User: The target is a bacterial helix-turn-helix domain protein, and the binder is a nanobody.

Target sequence: MTNKVEMGSPNVFTDLGFPPQEAEALRIRADLMLTLRNLIRSRNWDINQATQNLEESPETIQALLQGKIAQFPIDQLIIMLTRAGMTVHIEVLPNVA

Starting design: QLQLVESGGGLVQAGGSMRLSCAASGTIIDYSVGWHRQAPGKQRELVARIVSGSTKYDDSVKGRFTISRDNTKNTVYLQMNSLKVEDTAVYYCAAIDVNYLEAILGGFEYWGQGTQVTVSS

Predicted structure:
């Protein structure tokens, strides 16, 4: 059996059974982390360049690229994105009755 | 590194019950574990999953199947009741460490070899 990760349904956060109160925060963290990994790859940064440009340790950059999402709170991901020249906007919308 | 071995499959009459077991080679407390099935000529589909004590089921099995976990035995179960001929498939156990992004995206990293379930009319 290969150790390849197989991706499931795109409606994953509610379908996975994570507690509903945590699901939105997990989705946001996943989206930010994906964006940051994609930026590193599209800019062709090696570990040393990512360490310098994002102002993080090589160990942290390795964990980011490996997808160790439990180690990255939302505020840290936003800071790293800002160091990469990105702007993060957050919108809070009311529920529609 | 995590190894999964399914057991408990076989032949059962429609309306009957069967319990599948998925034995893991190590601790699974930090894992999302899912049962999938693949019928002949069809794509593999997620049937049920358990993570952090929360469970989710495909609509086709809701109310009939129950997933559960025994962390002391590193084993996940799928109790299947009121079985139908359309439940006939190879059933696979799969798991992924919840500390990784791919788990939150709905992926699974480790897969068992599968166990055949055949429901006769």
């Amino acid at each position: 059996m290969t150790n390849k990760v197989e991706m499931g349904s795109p409606n994953v956060f509610t379908d996975l059974g994570f507690p509903p109160q945590e699901a939105e925060a997990l989705r946001i963290r996943a989206d930010l982390m994906l964006t940051l990994r994609n930026l590193i790859r599209s800019r062709n940064w090696d570990i040393n360049q990512a360490t310098q440009n994002l102002e993080e340790s090589p160990e942290t950059i390795q964990a980011l690229l490996q997808g160790k999402i439990a180690q990255f709170p939302i505020d840290q991901l936003i800071i790293m994105l800002t160091r990469a020249g990105m702007t993060v906007h957050i919108e809070v919308l009311p529920n529609v009755a | 590194q995590l190894q999964l071995v399914e057991s408990g499959g076989g032949l059962v009459q429609a309306g009957g019950s069967m319990r599948l077991s998925c034995a893991a080679s190590g601790t699974i407390i930090d894992y999302s574990v899912g049962w999938h099935r693949q019928a002949p000529g069809k794509q593999r589909e997620l049937v049920a999953r358990i993570v952090s004590g929360s469970t989710k089921y495909d609509d086709s099995v809701k109310g009939r199947f129950t997933i559960s976990r025994d962390n002391t035995k590193n084993t996940v179960y799928l109790q299947m009741n009121s079985l139908k001929v359309e439940d006939t498939a190879v059933y696979y156990c799969a798991a992924i460490d919840v500390n990784y992004l791919e788990a939150i995206l709905g992926g699974f990293e480790y897969w068992g070899q599968g166990t055949q379930v055949t429901v006769s009319s």

How does this design sit on the target?

Advisor: The model cannot place it with confidence. All structures and outcomes here are computed, not measured, with binding effects judged from how a structure prediction model rates the interface. Residues are numbered sequentially along each chain, not by an antibody scheme.

User: What happens with Y100F, A103G and I104L in the binder's CDR3 loop?

Advisor: The original residues have no reliable contacts. The candidate comes out behind the starting design in the prediction. It removes a hydroxyl and a methyl and reshapes a hydrophobic side chain, but its placement is too uncertain to explain the result.

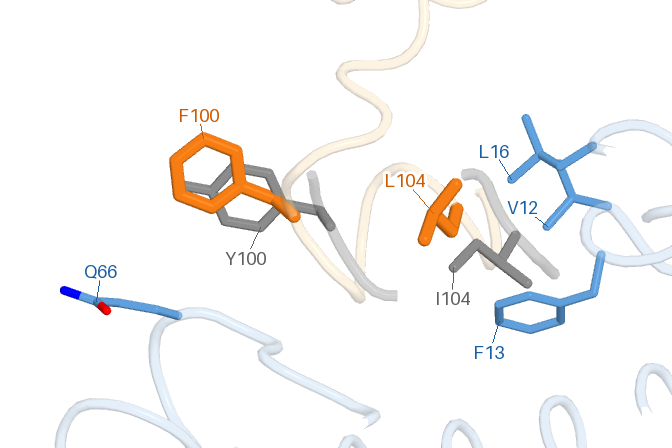
I104L and Y100F overlaid near target V12, F13, L16 and Q66, with old side chains gray, new ones orange and target residues blue. Only one of the repeated predictions is pictured each time, with dashes for its possible hydrogen bonds; the text follows the consensus of the predictions, so the two can differ.

User: What about R49G in CDR2, with L105K and Y110D in CDR3?

Advisor: None of the three has an assignable partner beforehand. This candidate is less likely to bind, by the model. It drops an arginine and puts charges in place of two largely nonpolar side chains, with no dependable pose to show which matters.

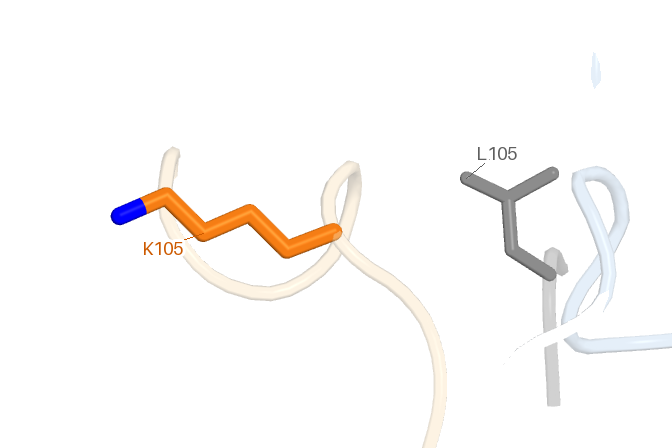
L105K in an overlay, with no target residue near enough to draw.

User: And R49Y in CDR2 with L101H in CDR3?

Advisor: What the arginine and leucine touch is unknown. The pair is predicted to impair binding. With the two new rings, the nanobody still has no settled position, so contacts offer no explanation.

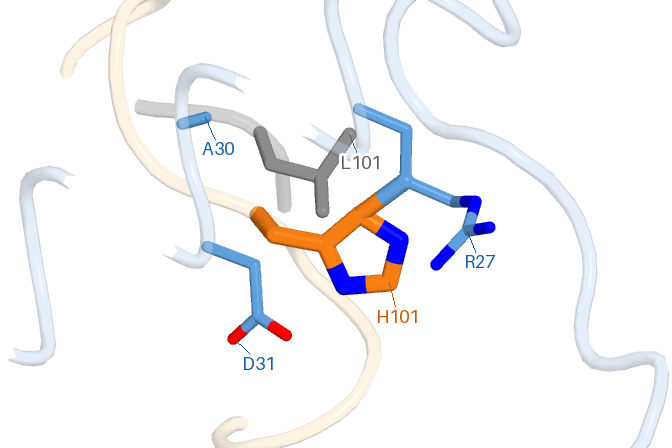
L101H overlaid beside target R27, A30 and D31.

User: How does K56N in CDR2 do alongside A103F and L105I in CDR3?

Advisor: Again there are no trustworthy contacts to start from. The substitutions are predicted to destabilize the complex, for reasons the uncertain pose leaves open. The starting design remains the best design so far.

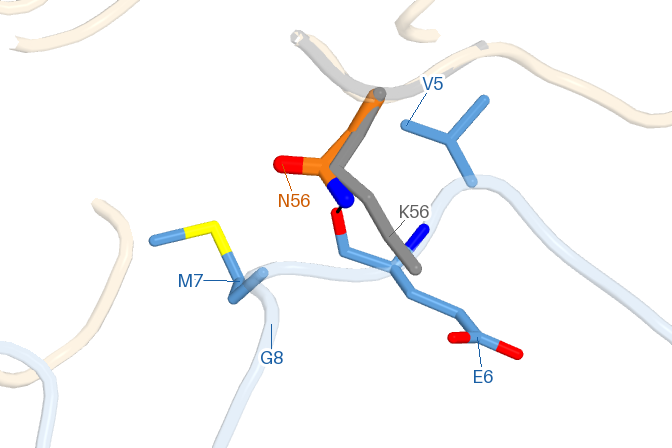
K56N overlaid near target V5, E6, M7 and G8.

User: What do S52R and S54G do in CDR2?

Advisor: Neither serine has a defined partner. The candidate comes out ahead in the prediction and becomes the best design so far. A pose now emerges, with binder R52 forming a salt bridge to target E22 and binder G54 grazing target G17. The charge pair may help locate the loop, or glycine may let it turn more easily.

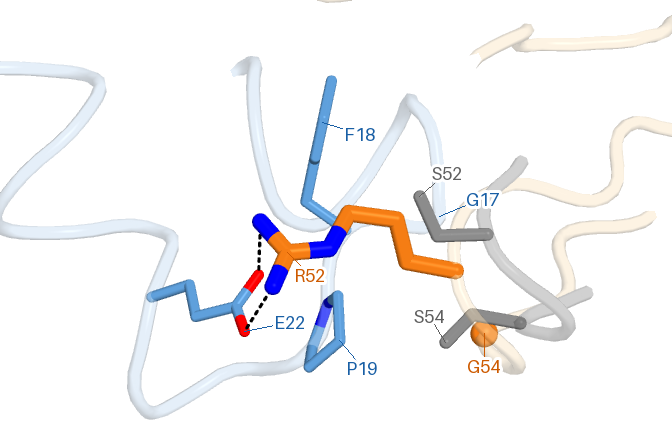
S52R and S54G with target G17, F18, P19 and E22.

User: Building on that, what about R52K, G54D and I104P?

Advisor: Beyond those CDR2 contacts, binder I104 nestles against target F13, F18, L26 and I69. The candidate is far less likely to bind, by the model, and has no reliable placement. Proline may distort CDR3 and fill that hydrophobic patch poorly, though either CDR2 substitution could contribute.

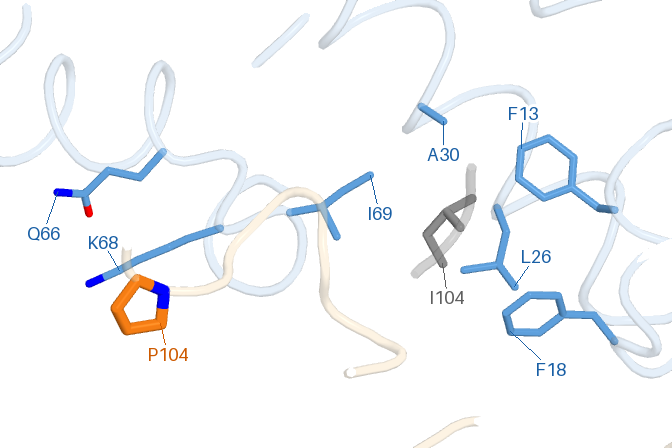
I104P laid onto the earlier pose, among target F13, F18, L26 and I69.

User: And N99D with G106D, both in CDR3?

Advisor: Binder N99 makes backbone hydrogen bonds with target I69 and A70 and rests on the latter, while binder G106 brushes target L16. The pair is predicted to destabilize the complex greatly, and the pose becomes uncertain. Two new negative charges near nonpolar surface may be costly to draw out of water.

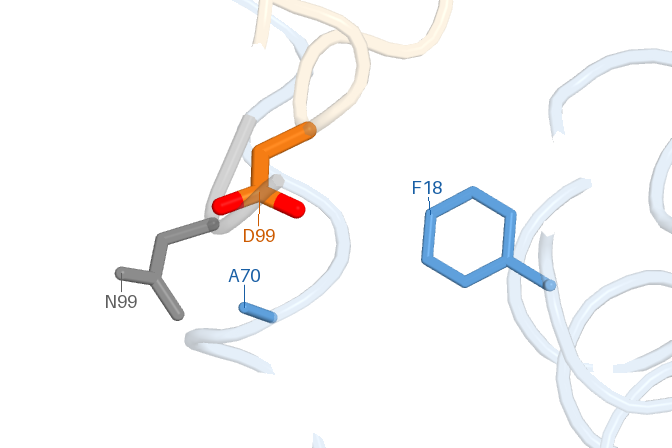
N99D with target F18 and A70.

User: What comes of R52N and E102D?

Advisor: Both old residues form salt bridges, binder R52 with target E22 and binder E102, in CDR3, with target R37. The modelled interface improves greatly, making this the best design so far.

Binder D102 keeps its bridge, N52 only skims target F18, and the pose shifts. Binder S32 now lies against target L16 and hydrogen-bonds to its backbone, while binder T55 pairs backbones with target G17. Binder N99 lets go of target A70, and binder L101 of target I69. The shorter side chains may allow a better seating, but neither can be credited alone.

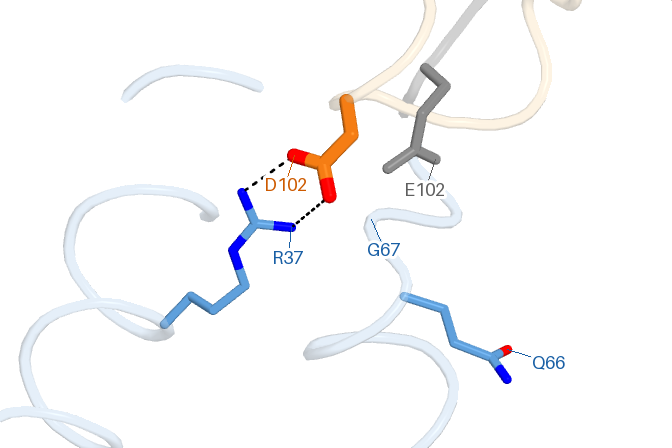
E102D with target R37, Q66 and G67.

User: From there, how do Y100F and L105V fare?

Advisor: Binder Y100 leans on target Q66 and K68, and binder L105 on target L34. The candidate falls far behind in the prediction and cannot be placed confidently. Tyrosine's hydroxyl may suit its polar neighbours, or valine may be too short to reach the target leucine.

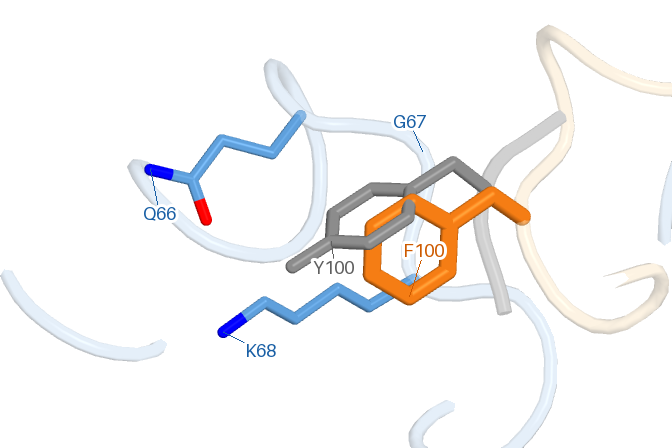
Y100F with target Q66, G67 and K68.

User: What about S32R in CDR1 and T55Q in CDR2?

Advisor: The serine and threonine hydrogen-bond to the target backbone at L16 and G17, respectively. Replacing them is predicted to impair binding severely, and no clear pose remains. Longer side chains probably obstruct the close approach those bonds need.

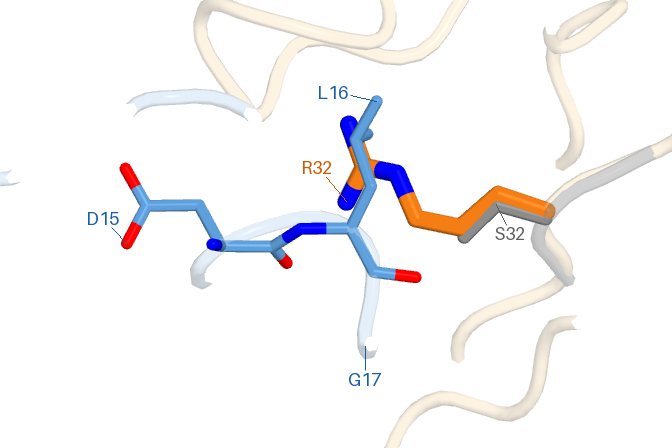
S32R laid onto the earlier pose, beside target D15, L16 and G17.

User: And S32N, N52Q and N99L, one in each CDR?

Advisor: Binder S32 holds target L16, N52 lightly meets target F18, and N99 pairs backbones with target I69. This candidate is much less likely to bind, by the model, and its position is unresolved. Crowding at binder position 32 would fit the arginine candidate too, but neither candidate isolates it.

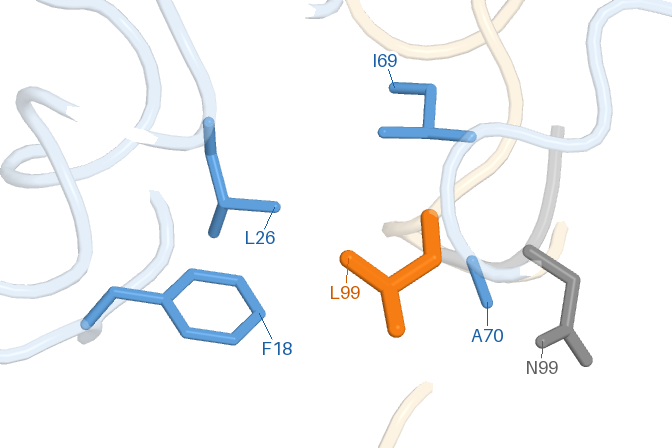
N99L with target F18, L26, I69 and A70.

User: What happens with D102E, A103P and F108L in CDR3?

Advisor: Binder D102 bridges to target R37, while binder A103 and F108 make no consistent target contact. The substitutions are predicted to stabilize the complex, and all three carry forward into the best design so far.

The restored glutamate keeps the bridge, and the other two still lack steady partners. Binder L101, however, gains packing against target M33 and I69. The benefit may be indirect, perhaps through proline stiffening the loop, although the three effects cannot be separated.

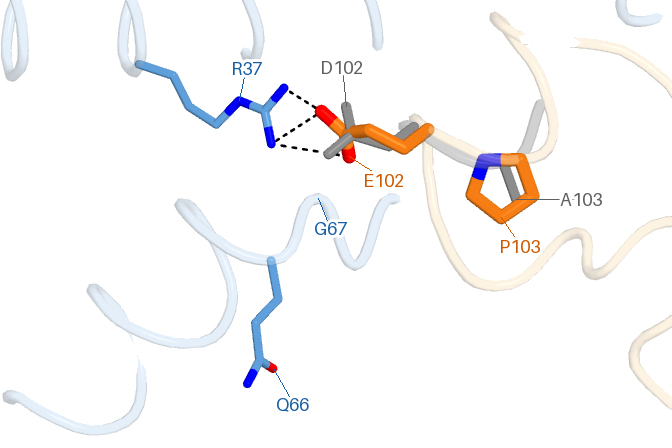
D102E and A103P with target R37, Q66 and G67.

User: How about I104V and L105P next door?

Advisor: Binder I104 now sits against target V12, F13 and L16, and binder L105 against target L34. The modelled interface deteriorates sharply. The valine merely grazes target Q66, and the proline has no lasting contact. Lost hydrophobic packing is the likely cause, possibly with a bend imposed by the added proline.

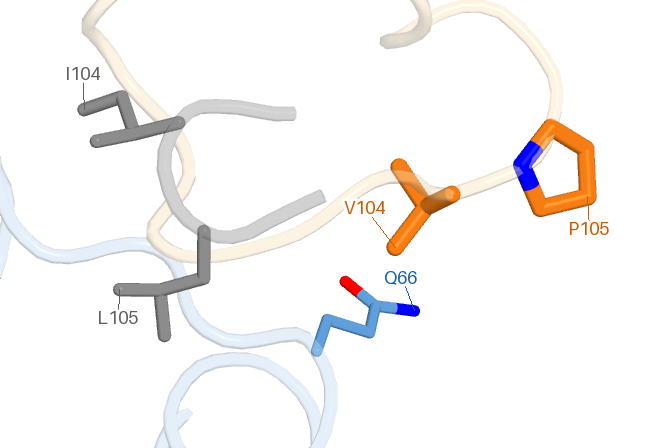
I104V and L105P overlaid near target Q66.

User: What do G54S in CDR2 and V98I in CDR3 do?

Advisor: Binder G54 brushes target G17 and P19, and binder V98 rests on target F18. The candidate comes out about level in the prediction and is not kept. Both new residues retain those contacts. Binder T55 loses its bond to target G17, while binder K56 trades packing on target D15 for G17 and bonds to the backbone of target T14. These shifts may cancel out.

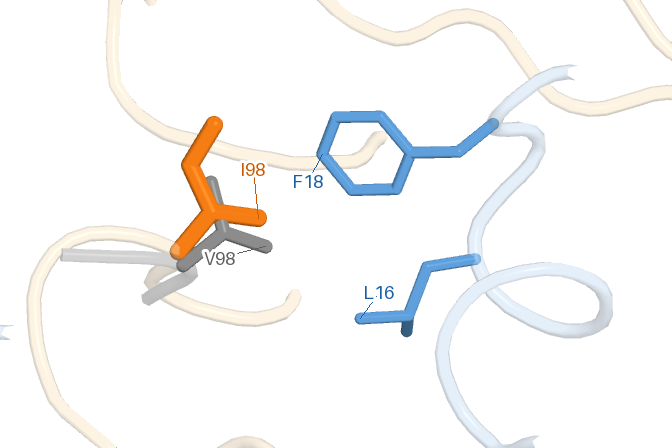
V98I with target L16 and F18.

User: And T55V with L101N?

Advisor: Binder T55 pairs backbones with target G17. Binder L101 is tucked among target A30, M33, L34, G67 and I69, with a backbone bond to that glycine. The pair is predicted to destabilize the complex strongly, leaving no credible pose. Polar asparagine probably suits this nonpolar pocket poorly, though the valine may share the blame.

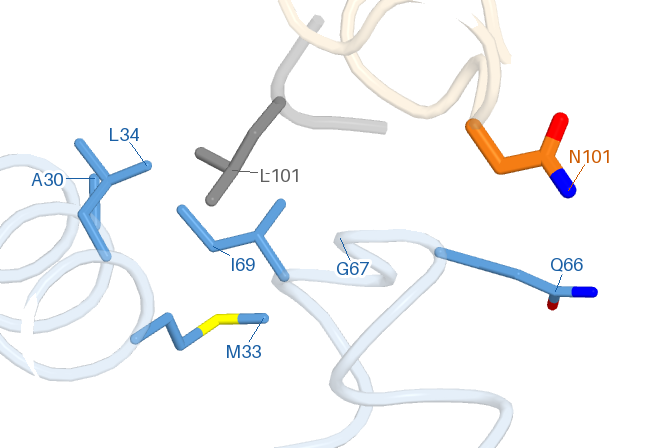
L101N laid onto the earlier pose, among target A30, M33, L34, G67 and I69.

User: What about V98I, N99R and E109G in CDR3?

Advisor: Binder V98 touches target F18, N99 bonds to target I69, and binder E109 has no steady partner. Predicted binding is essentially unchanged, so the best design so far stands.

The isoleucine keeps the packing, and the arginine keeps the bond, which uses only backbone atoms. Binder G109 pairs backbones with target N3, and binder framework residues H36 and R44 reach target E6. Packing is lost between binder K56 and target D15, and between binder I104 and target V12, perhaps offsetting the gains.

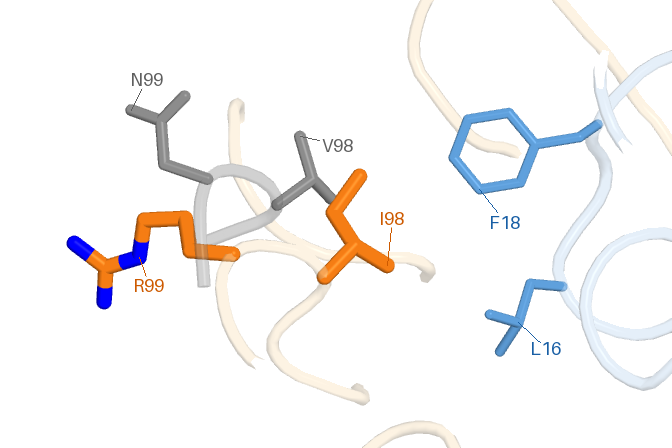
N99R and V98I with target L16 and F18.

User: How does G54S do when paired with P103G?

Advisor: Binder G54 skims target G17 and P19, while binder P103 has no regular contact. The candidate comes out behind in the prediction. The serine bonds to the backbone of target G17, and binder K56 to that of target T14. Binder T55 loses its backbone bond, and binder K56 and Y100 lose packing on target D15 and Q66, respectively. Since G54S is tolerated alongside V98I, a looser CDR3 from the glycine is a plausible but unproven cause.

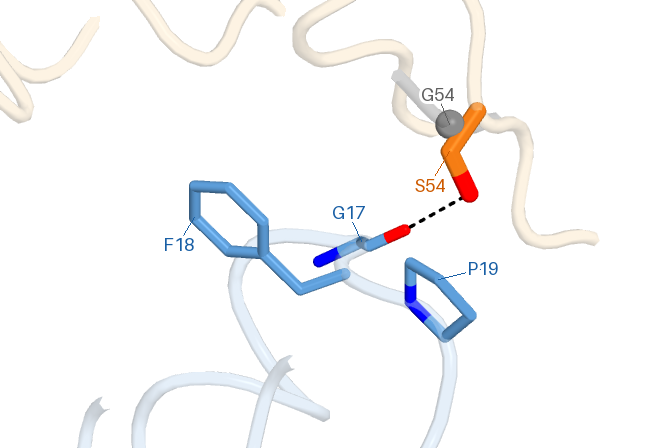
G54S with target G17, F18 and P19.

User: And N52P, G53L and G54E together in CDR2?

Advisor: The old residues lightly touch the target loop from G17 to P19. The modelled interface deteriorates greatly. Of the new residues, only the glutamate finds a steady partner, target P19. Binder T55 loses its backbone bond, and binder K56 loses its packing and salt bridge with target D15. A bulkier, stiffer turn probably displaces these neighbours.

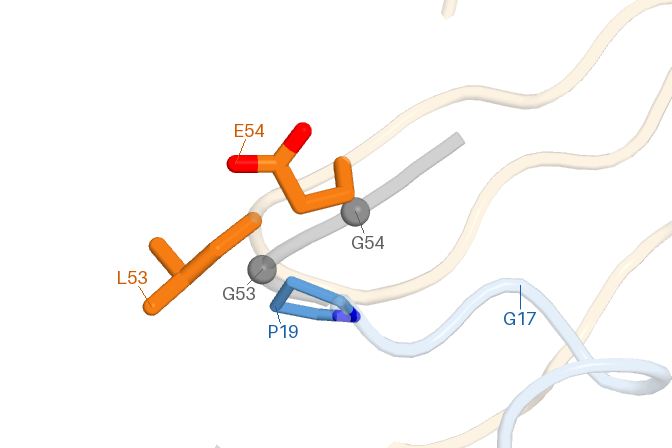
G53L and G54E with target G17 and P19.

User: What about K56S and L101F?

Advisor: Binder K56 lies against target D15 in a salt bridge, and binder L101 occupies the pocket around target M33. This candidate is far less likely to bind, by the model. The serine only brushes target G17, whereas the phenylalanine keeps leucine's contacts and adds target R37. The missing salt bridge is the most visible explanation, but the ring could also strain the pocket.

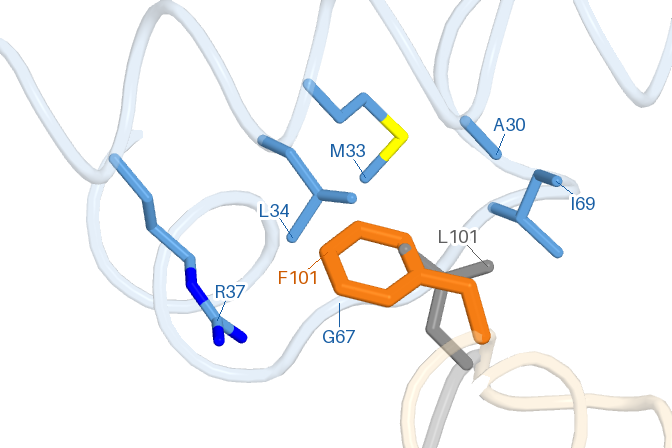
L101F with target A30, M33, L34, R37, G67 and I69.

User: Which design is best overall?

Advisor: It is the one reached with D102E, A103P and F108L. Because binder position 102 returns to glutamate, it differs from the start by S52N, S54G, A103P and F108L. It comes out far ahead of the start in the prediction, with moderate confidence in its interface.

Final design: QLQLVESGGGLVQAGGSMRLSCAASGTIIDYSVGWHRQAPGKQRELVARIVNGGTKYDDSVKGRFTISRDNTKNTVYLQMNSLKVEDTAVYYCAAIDVNYLEPILGGLEYWGQGTQVTVSS

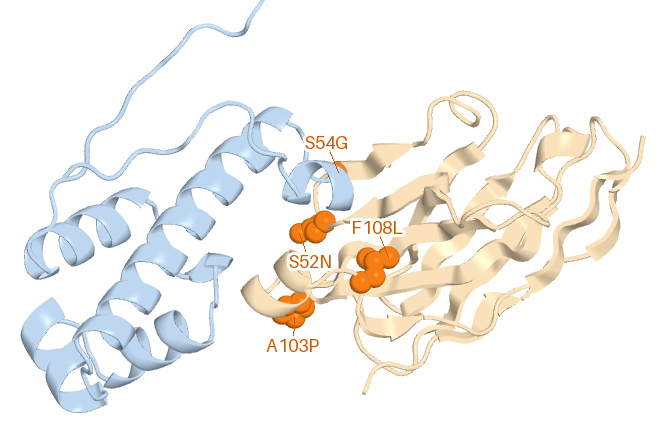
The whole final complex, with the target pale blue, the binder pale orange and side chains that differ from the start as orange spheres.

User: What does this target want from a binder?

Advisor: The predictions favor a hydrophobic CDR3 core. Binder L101 fills the pocket of target A30, M33, L34 and I69, binder I104 covers target V12, F13 and L16, and binder L105 meets target L34. Valine or isoleucine at binder position 98 suits target F18. Around this core, they favor an acidic residue at 102 for target R37, tyrosine at 100 beside target Q66 and K68, and backbone bonds from 99 and 101 to target I69 and G67. Proline at 103 may support the loop's shape.

The other loops hold the target stretch from D15 to F18. Binder S32 and R49 rest on target L16, binder V51 on target G17 and F18, binder T55 supplies a backbone bond, and positively charged binder K56 pairs with target D15.

The predictions disfavor candidates that shorten the hydrophobic anchors or make them polar, put proline at binder position 104 or 105, enlarge 32, crowd the CDR2 turn, add acids at 99 and 106, or remove the lysine at 56. Every candidate combines substitutions, so each preference at a single position remains an inference.